The starting design is a nanobody that sits against the strands and neighbouring loops of its target, a lipoprotein YgdI/YgdR-like SH3-like domain-containing protein from Gammaproteobacteria. All structures and binding effects here are computed, not measured, and may be mistaken.

Target: MRRILPLTALLAAATLLAGCSSPYVMTTKSGNAIMTQGKPKLDEDTNTLKYEDSEGREGQIRAEEVNQIIQCGD

Starting nanobody: QLQLVESGGGLVQAGGSLRLSCTASGSASAMGWFRQGPGKEREFVAVIYIGSGRTYYVDSVKGRFTISRDNAKNTLYLQMNSLKSEDTAVYYCAADRSGSGEFDYWGKGTRVTVSS

Backbone model:
Amino acid sequence: MRRILPLTALLAAATLLAGCSSPYVMTTKSGNAIMTQGKPKLDEDTNTLKYEDSEGREGQIRAEEVNQIIQCGD
Amino acid sequence: QLQLVESGGGLVQAGGSLRLSCTASGSASAMGWFRQGPGKEREFVAVIYIGSGRTYYVDSVKGRFTISRDNAKNTLYLQMNSLKSEDTAVYYCAADRSGSGEFDYWGKGTRVTVSS
Repeated sequence: MRRILPLTALLAAATLLAGCSSPYVMTTKSGNAIMTQGKPKLDEDTNTLKYEDSEGREGQIRAEEVNQIIQCGD
Repeated sequence: QLQLVESGGGLVQAGGSLRLSCTASGSASAMGWFRQGPGKEREFVAVIYIGSGRTYYVDSVKGRFTISRDNAKNTLYLQMNSLKSEDTAVYYCAADRSGSGEFDYWGKGTRVTVSS
């Protein structure tokens, strides 16, 4: 019978990575707000903030539209 | 269309407490409180995810403010204790209806003034 140790190690690694991100809030000049999973990242080539939304989808917003980026604590 | 109506603002002495309410006309995936102080931009205060009940706060209010919700009344609360003058602001209720993290629905705000 084959051991499942390699699969168990992979699950443990994925669990650790999923538990590290904190939500952030970006407020905008238009008066809206966007909650993200993890820290938005600035793409300097396009001057856009790239982020993962609360559903895990990729999004982007021009950096000039963002007033604040605040890490949320629980 | 989702309508949000805040109430409970007022004048309170530093060190005092105040509870804000926000009644929603429909369901949302997350609801939160934001505030705008005199001459400042709108800033995040607290959020609750309706399904999971998870809450998040800006660091400056942790341990002093508590966000909660009464599901039966579709009402969001912010319990504010140990109030400081820097908490003086208009407080806005906001909602993310779709679950995307975008807060597209906003109330008109309720004013909180903390006197020293």

Numbering runs sequentially along each chain, without an antibody scheme. The binder's S100, G101 and F103 form backbone hydrogen bonds with target S54, M35 and A33, respectively. Its F34, F44 and W106 together cover target V25, N32, A33 and C72. Binder Y56 rests on target P23, C72 and G73, while binder R54 forms a salt bridge with target D74. Each trial makes swaps in the template, the best binder so far, and is judged against it.

Trial 1, Y49F+G99Y, is predicted to weaken binding. In the template, Y49 only grazes target M35 and S54, and G99 grazes target S54 and E55. The variant has no reliable pose, so the cost of losing a hydroxyl cannot be separated from that of replacing glycine with a ring.

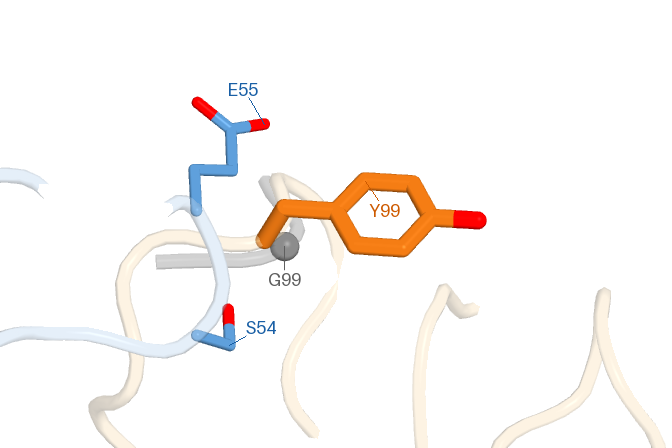
G99Y near target S54 and E55, with the old side chain gray, the new one orange and target residues blue. The close-ups each come from a single predicted structure, whose polar contacts are dashed; some don't hold up in repeat predictions, and the text doesn't count them.

Trial 2 makes S100L+F103N, and computed binding goes down. Both original residues hydrogen-bond to the target backbone, and F103 also lies against target A33. Small, polar asparagine may be a poor substitute for that ring, but the swaps come together and the new pose is uncertain.

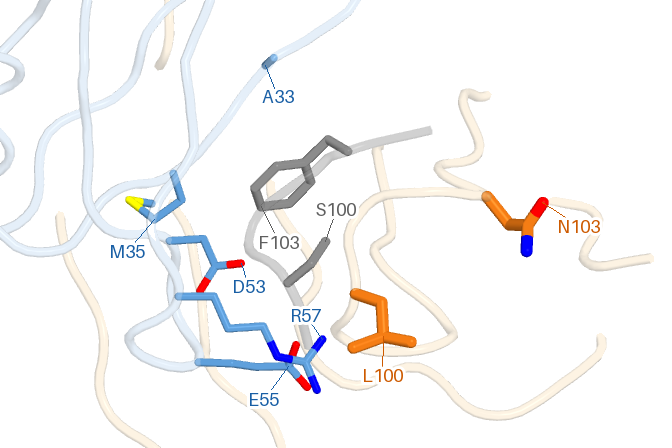
S100L+F103N laid onto the template's pose, with target A33, M35, D53, E55 and R57.

Y56N+G101L gives a predicted loss in trial 3. It removes the ring covering target P23, C72 and G73, and adds bulk where the binder's backbone pairs with target M35. Either could hurt, and the variant cannot be placed with confidence.

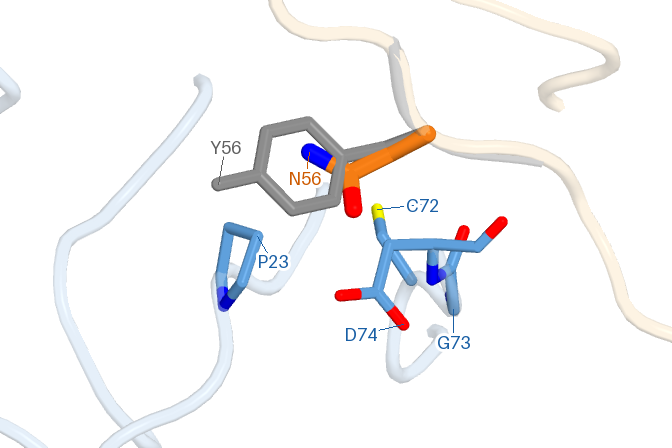
Y56N laid onto the template's pose, with target P23, C72, G73 and D74.

Trial 4, Y49M, is predicted to strengthen binding. Where tyrosine only brushed target M35, methionine settles against it, and binder F34 also gains contact with target T27. A flexible, nonpolar chain probably fits the target's methionine better than a rigid ring does. Y49M joins the template.

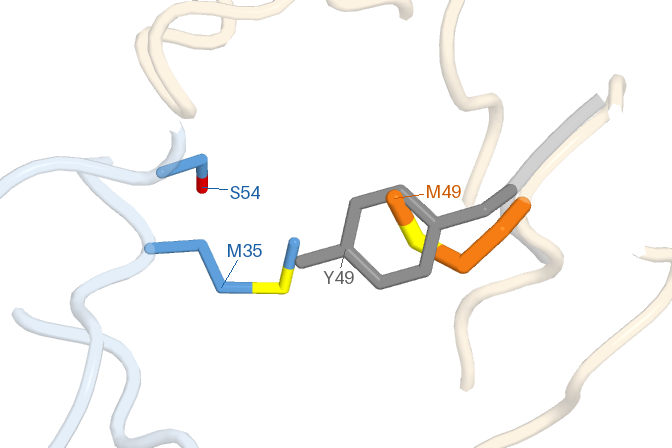
Y49M beside target M35 and S54.

With Y56Q in trial 5, computed binding drops sharply. The template's tyrosine spans target P23, C72, G73 and D74, and no dependable pose emerges with glutamine. In this template, a polar, flexible chain seems unable to stand in for the broad ring.

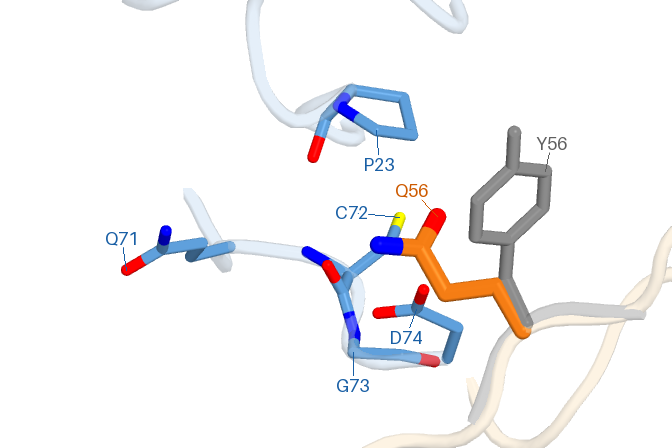
Y56Q laid onto the template's pose, with target P23, Q71, C72, G73 and D74.

Trial 6 makes G99Y alone, for a large predicted loss. Glycine has only marginal contact with target S54 and E55, and the variant's placement is uncertain, so contacts do not explain the result. The loop, as it sits here, may lack room for tyrosine.

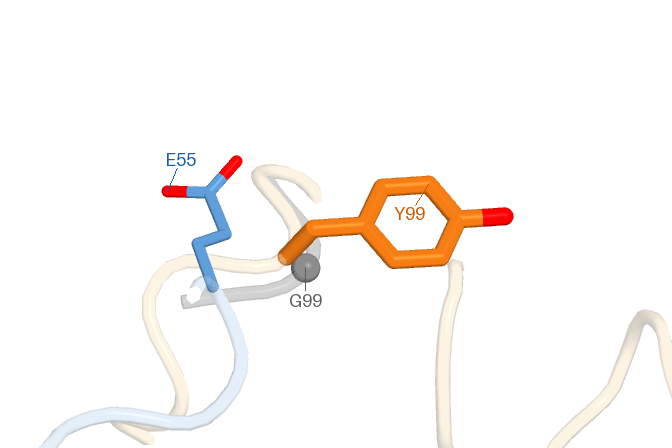
G99Y laid onto the template's pose, near target E55.

In trial 7, S100G+G101S lowers computed binding. Both backbone hydrogen bonds survive, and the new S101 touches target M35 and hydrogen-bonds to target S54. However, binder M49 leaves target M35 and the salt bridge to target D74 breaks, which may outweigh the local gains.

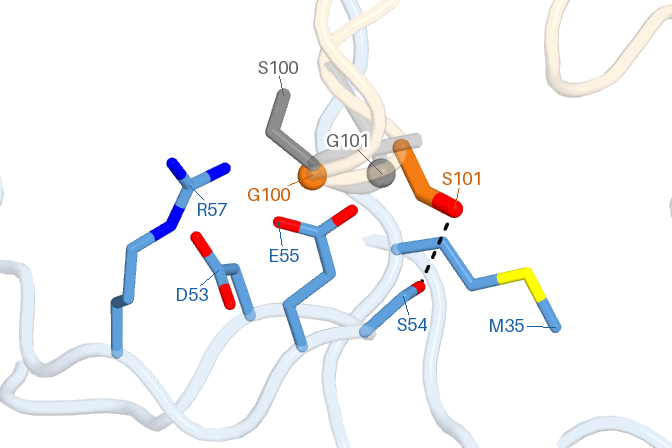
S100G+G101S with target M35, D53, S54, E55 and R57.

Trial 8, M49V, leaves predicted binding about the same. The shorter valine hardly reaches target M35, and both the salt bridge to target D74 and binder Y56's contact with target G73 disappear. The contacts do not show why this costs so little. The template keeps M49.

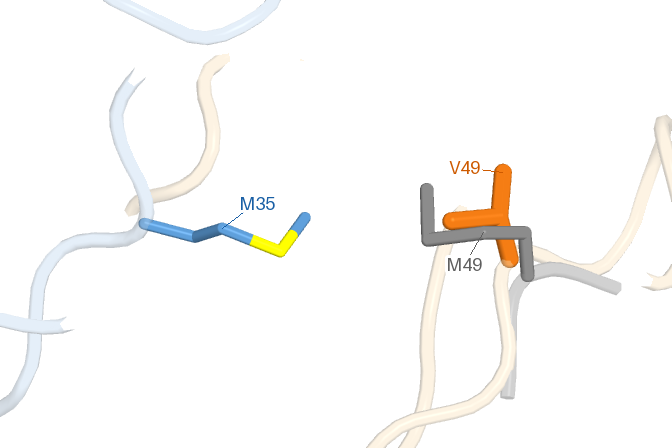
M49V beside target M35.

M49F+R54N brings a large predicted loss in trial 9. A rigid ring replaces the methionine lying on target M35, and a neutral amide replaces the charge paired with target D74. With two swaps and no trustworthy pose, neither can take the blame alone.

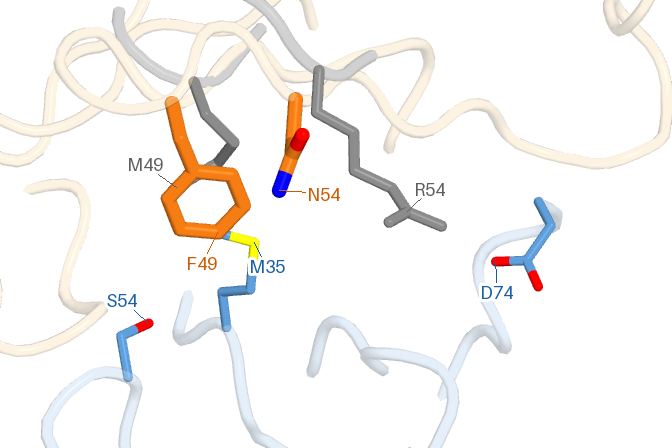
M49F+R54N with target M35, S54 and D74.

Trial 10, R54K+D104T, brings a large predicted gain. Lysine gives up the salt bridge to target D74 and finds no lasting contact, while threonine meets target N32, which aspartate did not. Binder W106 gains a hydrogen bond to that same asparagine, and binder E102 leaves target I34. Removing a charge may help this edge settle, though neither swap is tested alone. Both enter the template.

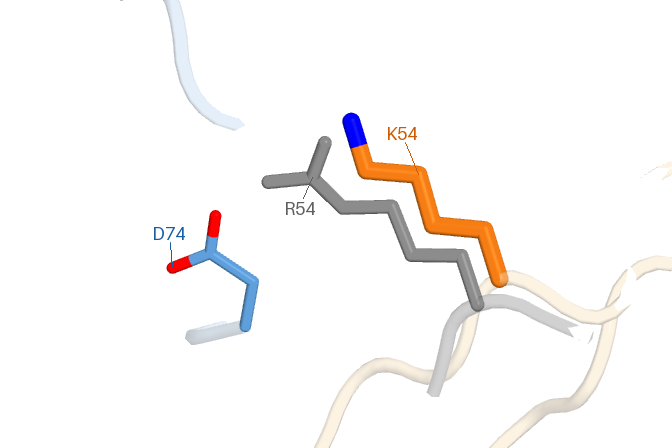
R54K near target D74.

Trial 11 makes V47Y+G99Y, and computed binding falls steeply. Y47 reaches target V25 as well as M35, which valine already touched, while Y99 rests on target E55 and makes a backbone hydrogen bond to target R57. Other contacts appear too, but binder M49 and Y56 lose target M35, and binder F34 loses target T27. The added bulk may displace better-fitting contacts.

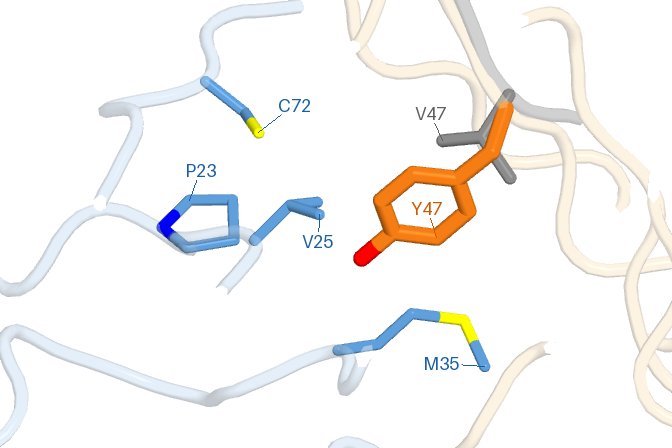
V47Y with target P23, V25, M35 and C72.

G51S makes little difference to predicted binding in trial 12. Neither glycine nor serine holds a contact with the target, consistent with a position outside the interface. The swap is not kept.

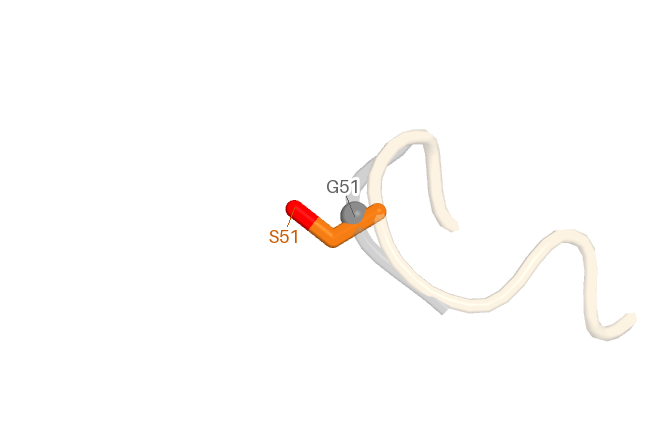
G51S, with no target residue close enough to draw.

Trial 13, G101S alone, is predicted to weaken binding greatly. Serine again keeps the backbone bond, touches target M35 and hydrogen-bonds to target S54. Its loop neighbours gain contacts, but binder S100 loses its backbone bond to target S54, F34 leaves target T27, and M49 leaves target M35. That last loss recurs from trial 7, suggesting that even a small side chain here disturbs the packing.

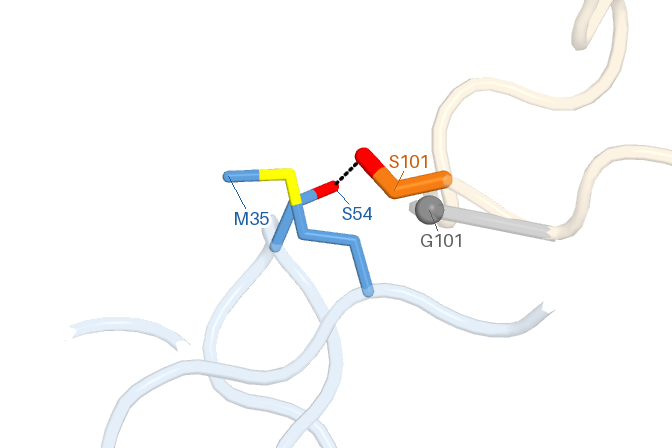
G101S beside target M35 and S54.

In trial 14, Y56G+T104I raises computed binding. Glycine only skims target I70 and C72 where tyrosine made broad contact, and isoleucine gives up threonine's contact with target N32. The whole pose shifts: binder A30 meets target M35, R42 leans on target G31, F34 trades target V25 and T27 for N32, and F44 leaves target C72. The gain plausibly comes from this reseating, which cannot be assigned to either swap alone. Both are carried forward.

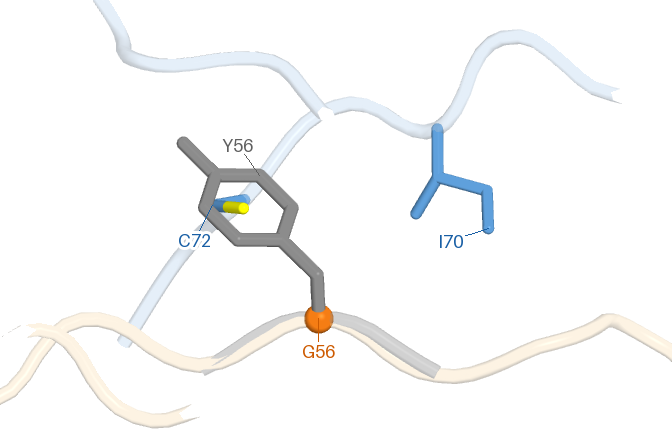
Y56G near target I70 and C72, with the old binder laid onto the new pose.

Trial 15 makes G99Y on this template, and predicted binding holds roughly level. Glycine's backbone bond with target E55 gives way to tyrosine lying against target S54 and E55. The contrast with trial 6 suggests that the shifted pose accommodates the ring. G99 stays.

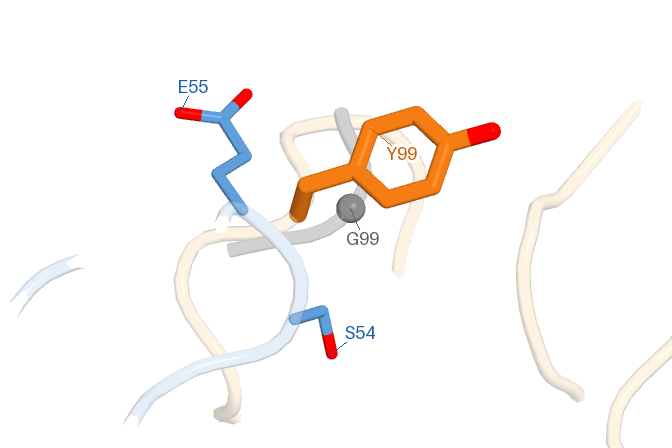
G99Y beside target S54 and E55.

S98G+S100L yields no clear predicted change in trial 16. Before and after, both positions only brush the target, 98 at target E55 and 100 around target D53, S54 and R57. Binder E102 regains target I34 without evident benefit, and the template stands.

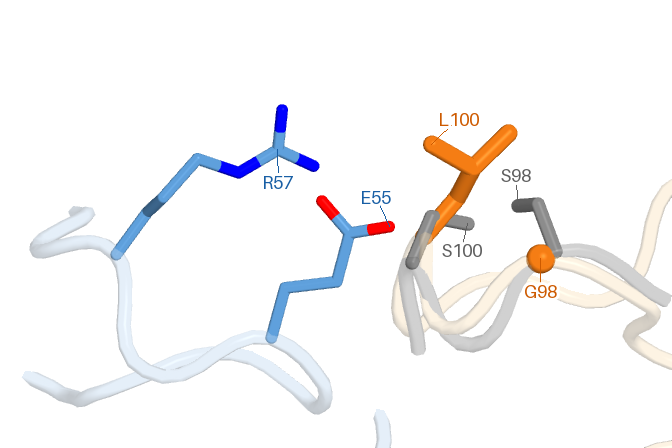
S98G+S100L with target E55 and R57.

Trial 17, S98R, leaves computed binding essentially unchanged. Arginine could in principle pair with target E55, but like serine it only grazes it. Binder E102 again picks up target I34, and the swap is not kept.

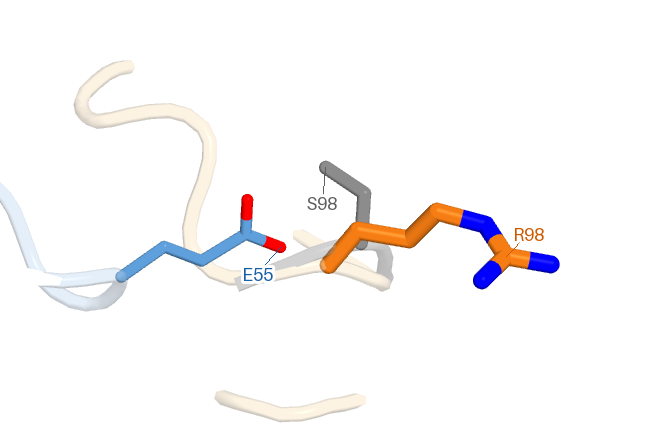
S98R near target E55.

The best design is the template from trial 14, carrying Y49M+R54K+Y56G+D104I relative to the start. It has a confidently modelled interface and a large predicted gain over the starting nanobody.

Final nanobody: QLQLVESGGGLVQAGGSLRLSCTASGSASAMGWFRQGPGKEREFVAVIMIGSGKTGYVDSVKGRFTISRDNAKNTLYLQMNSLKSEDTAVYYCAADRSGSGEFIYWGKGTRVTVSS

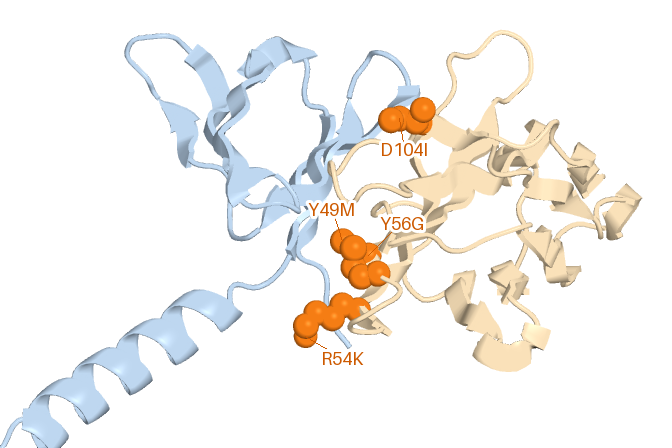
The final complex, with the target pale blue, the binder pale orange and side chains that differ from the start as orange spheres.

The predictions favor a binder that covers the target's nonpolar strand surface, especially M35. Binder A30, M49, D96 and F103 gather around that residue, with flexible methionine preferred to tyrosine at 49 and valine about as good when tried. The binder's aromatic F34 covers target G31 to A33, and F44 covers target V25, T27, A33 and I70.

Backbone hydrogen bonds border this patch, from binder T55, D59, G99, G101 and F103 to target G73, Q68, E55, M35 and N32, respectively. Binder R42 bonds to the backbone of target G31, and in the final pose K54 forms a salt bridge with target D74, so a positive charge seems to suit position 54. Both later gains include an uncharged residue at binder 104, though its own effect is never isolated.

The predictions argue for keeping glycine at binder 101 and, less certainly, the ring at 103. Other cautions depend on context: glutamine at 56 and tyrosine at 99 are costly in the earlier pose, yet the shifted design has glycine at 56 and tolerates tyrosine at 99. Above all, they disfavor added bulk that wins local contacts while disrupting the packing around target M35.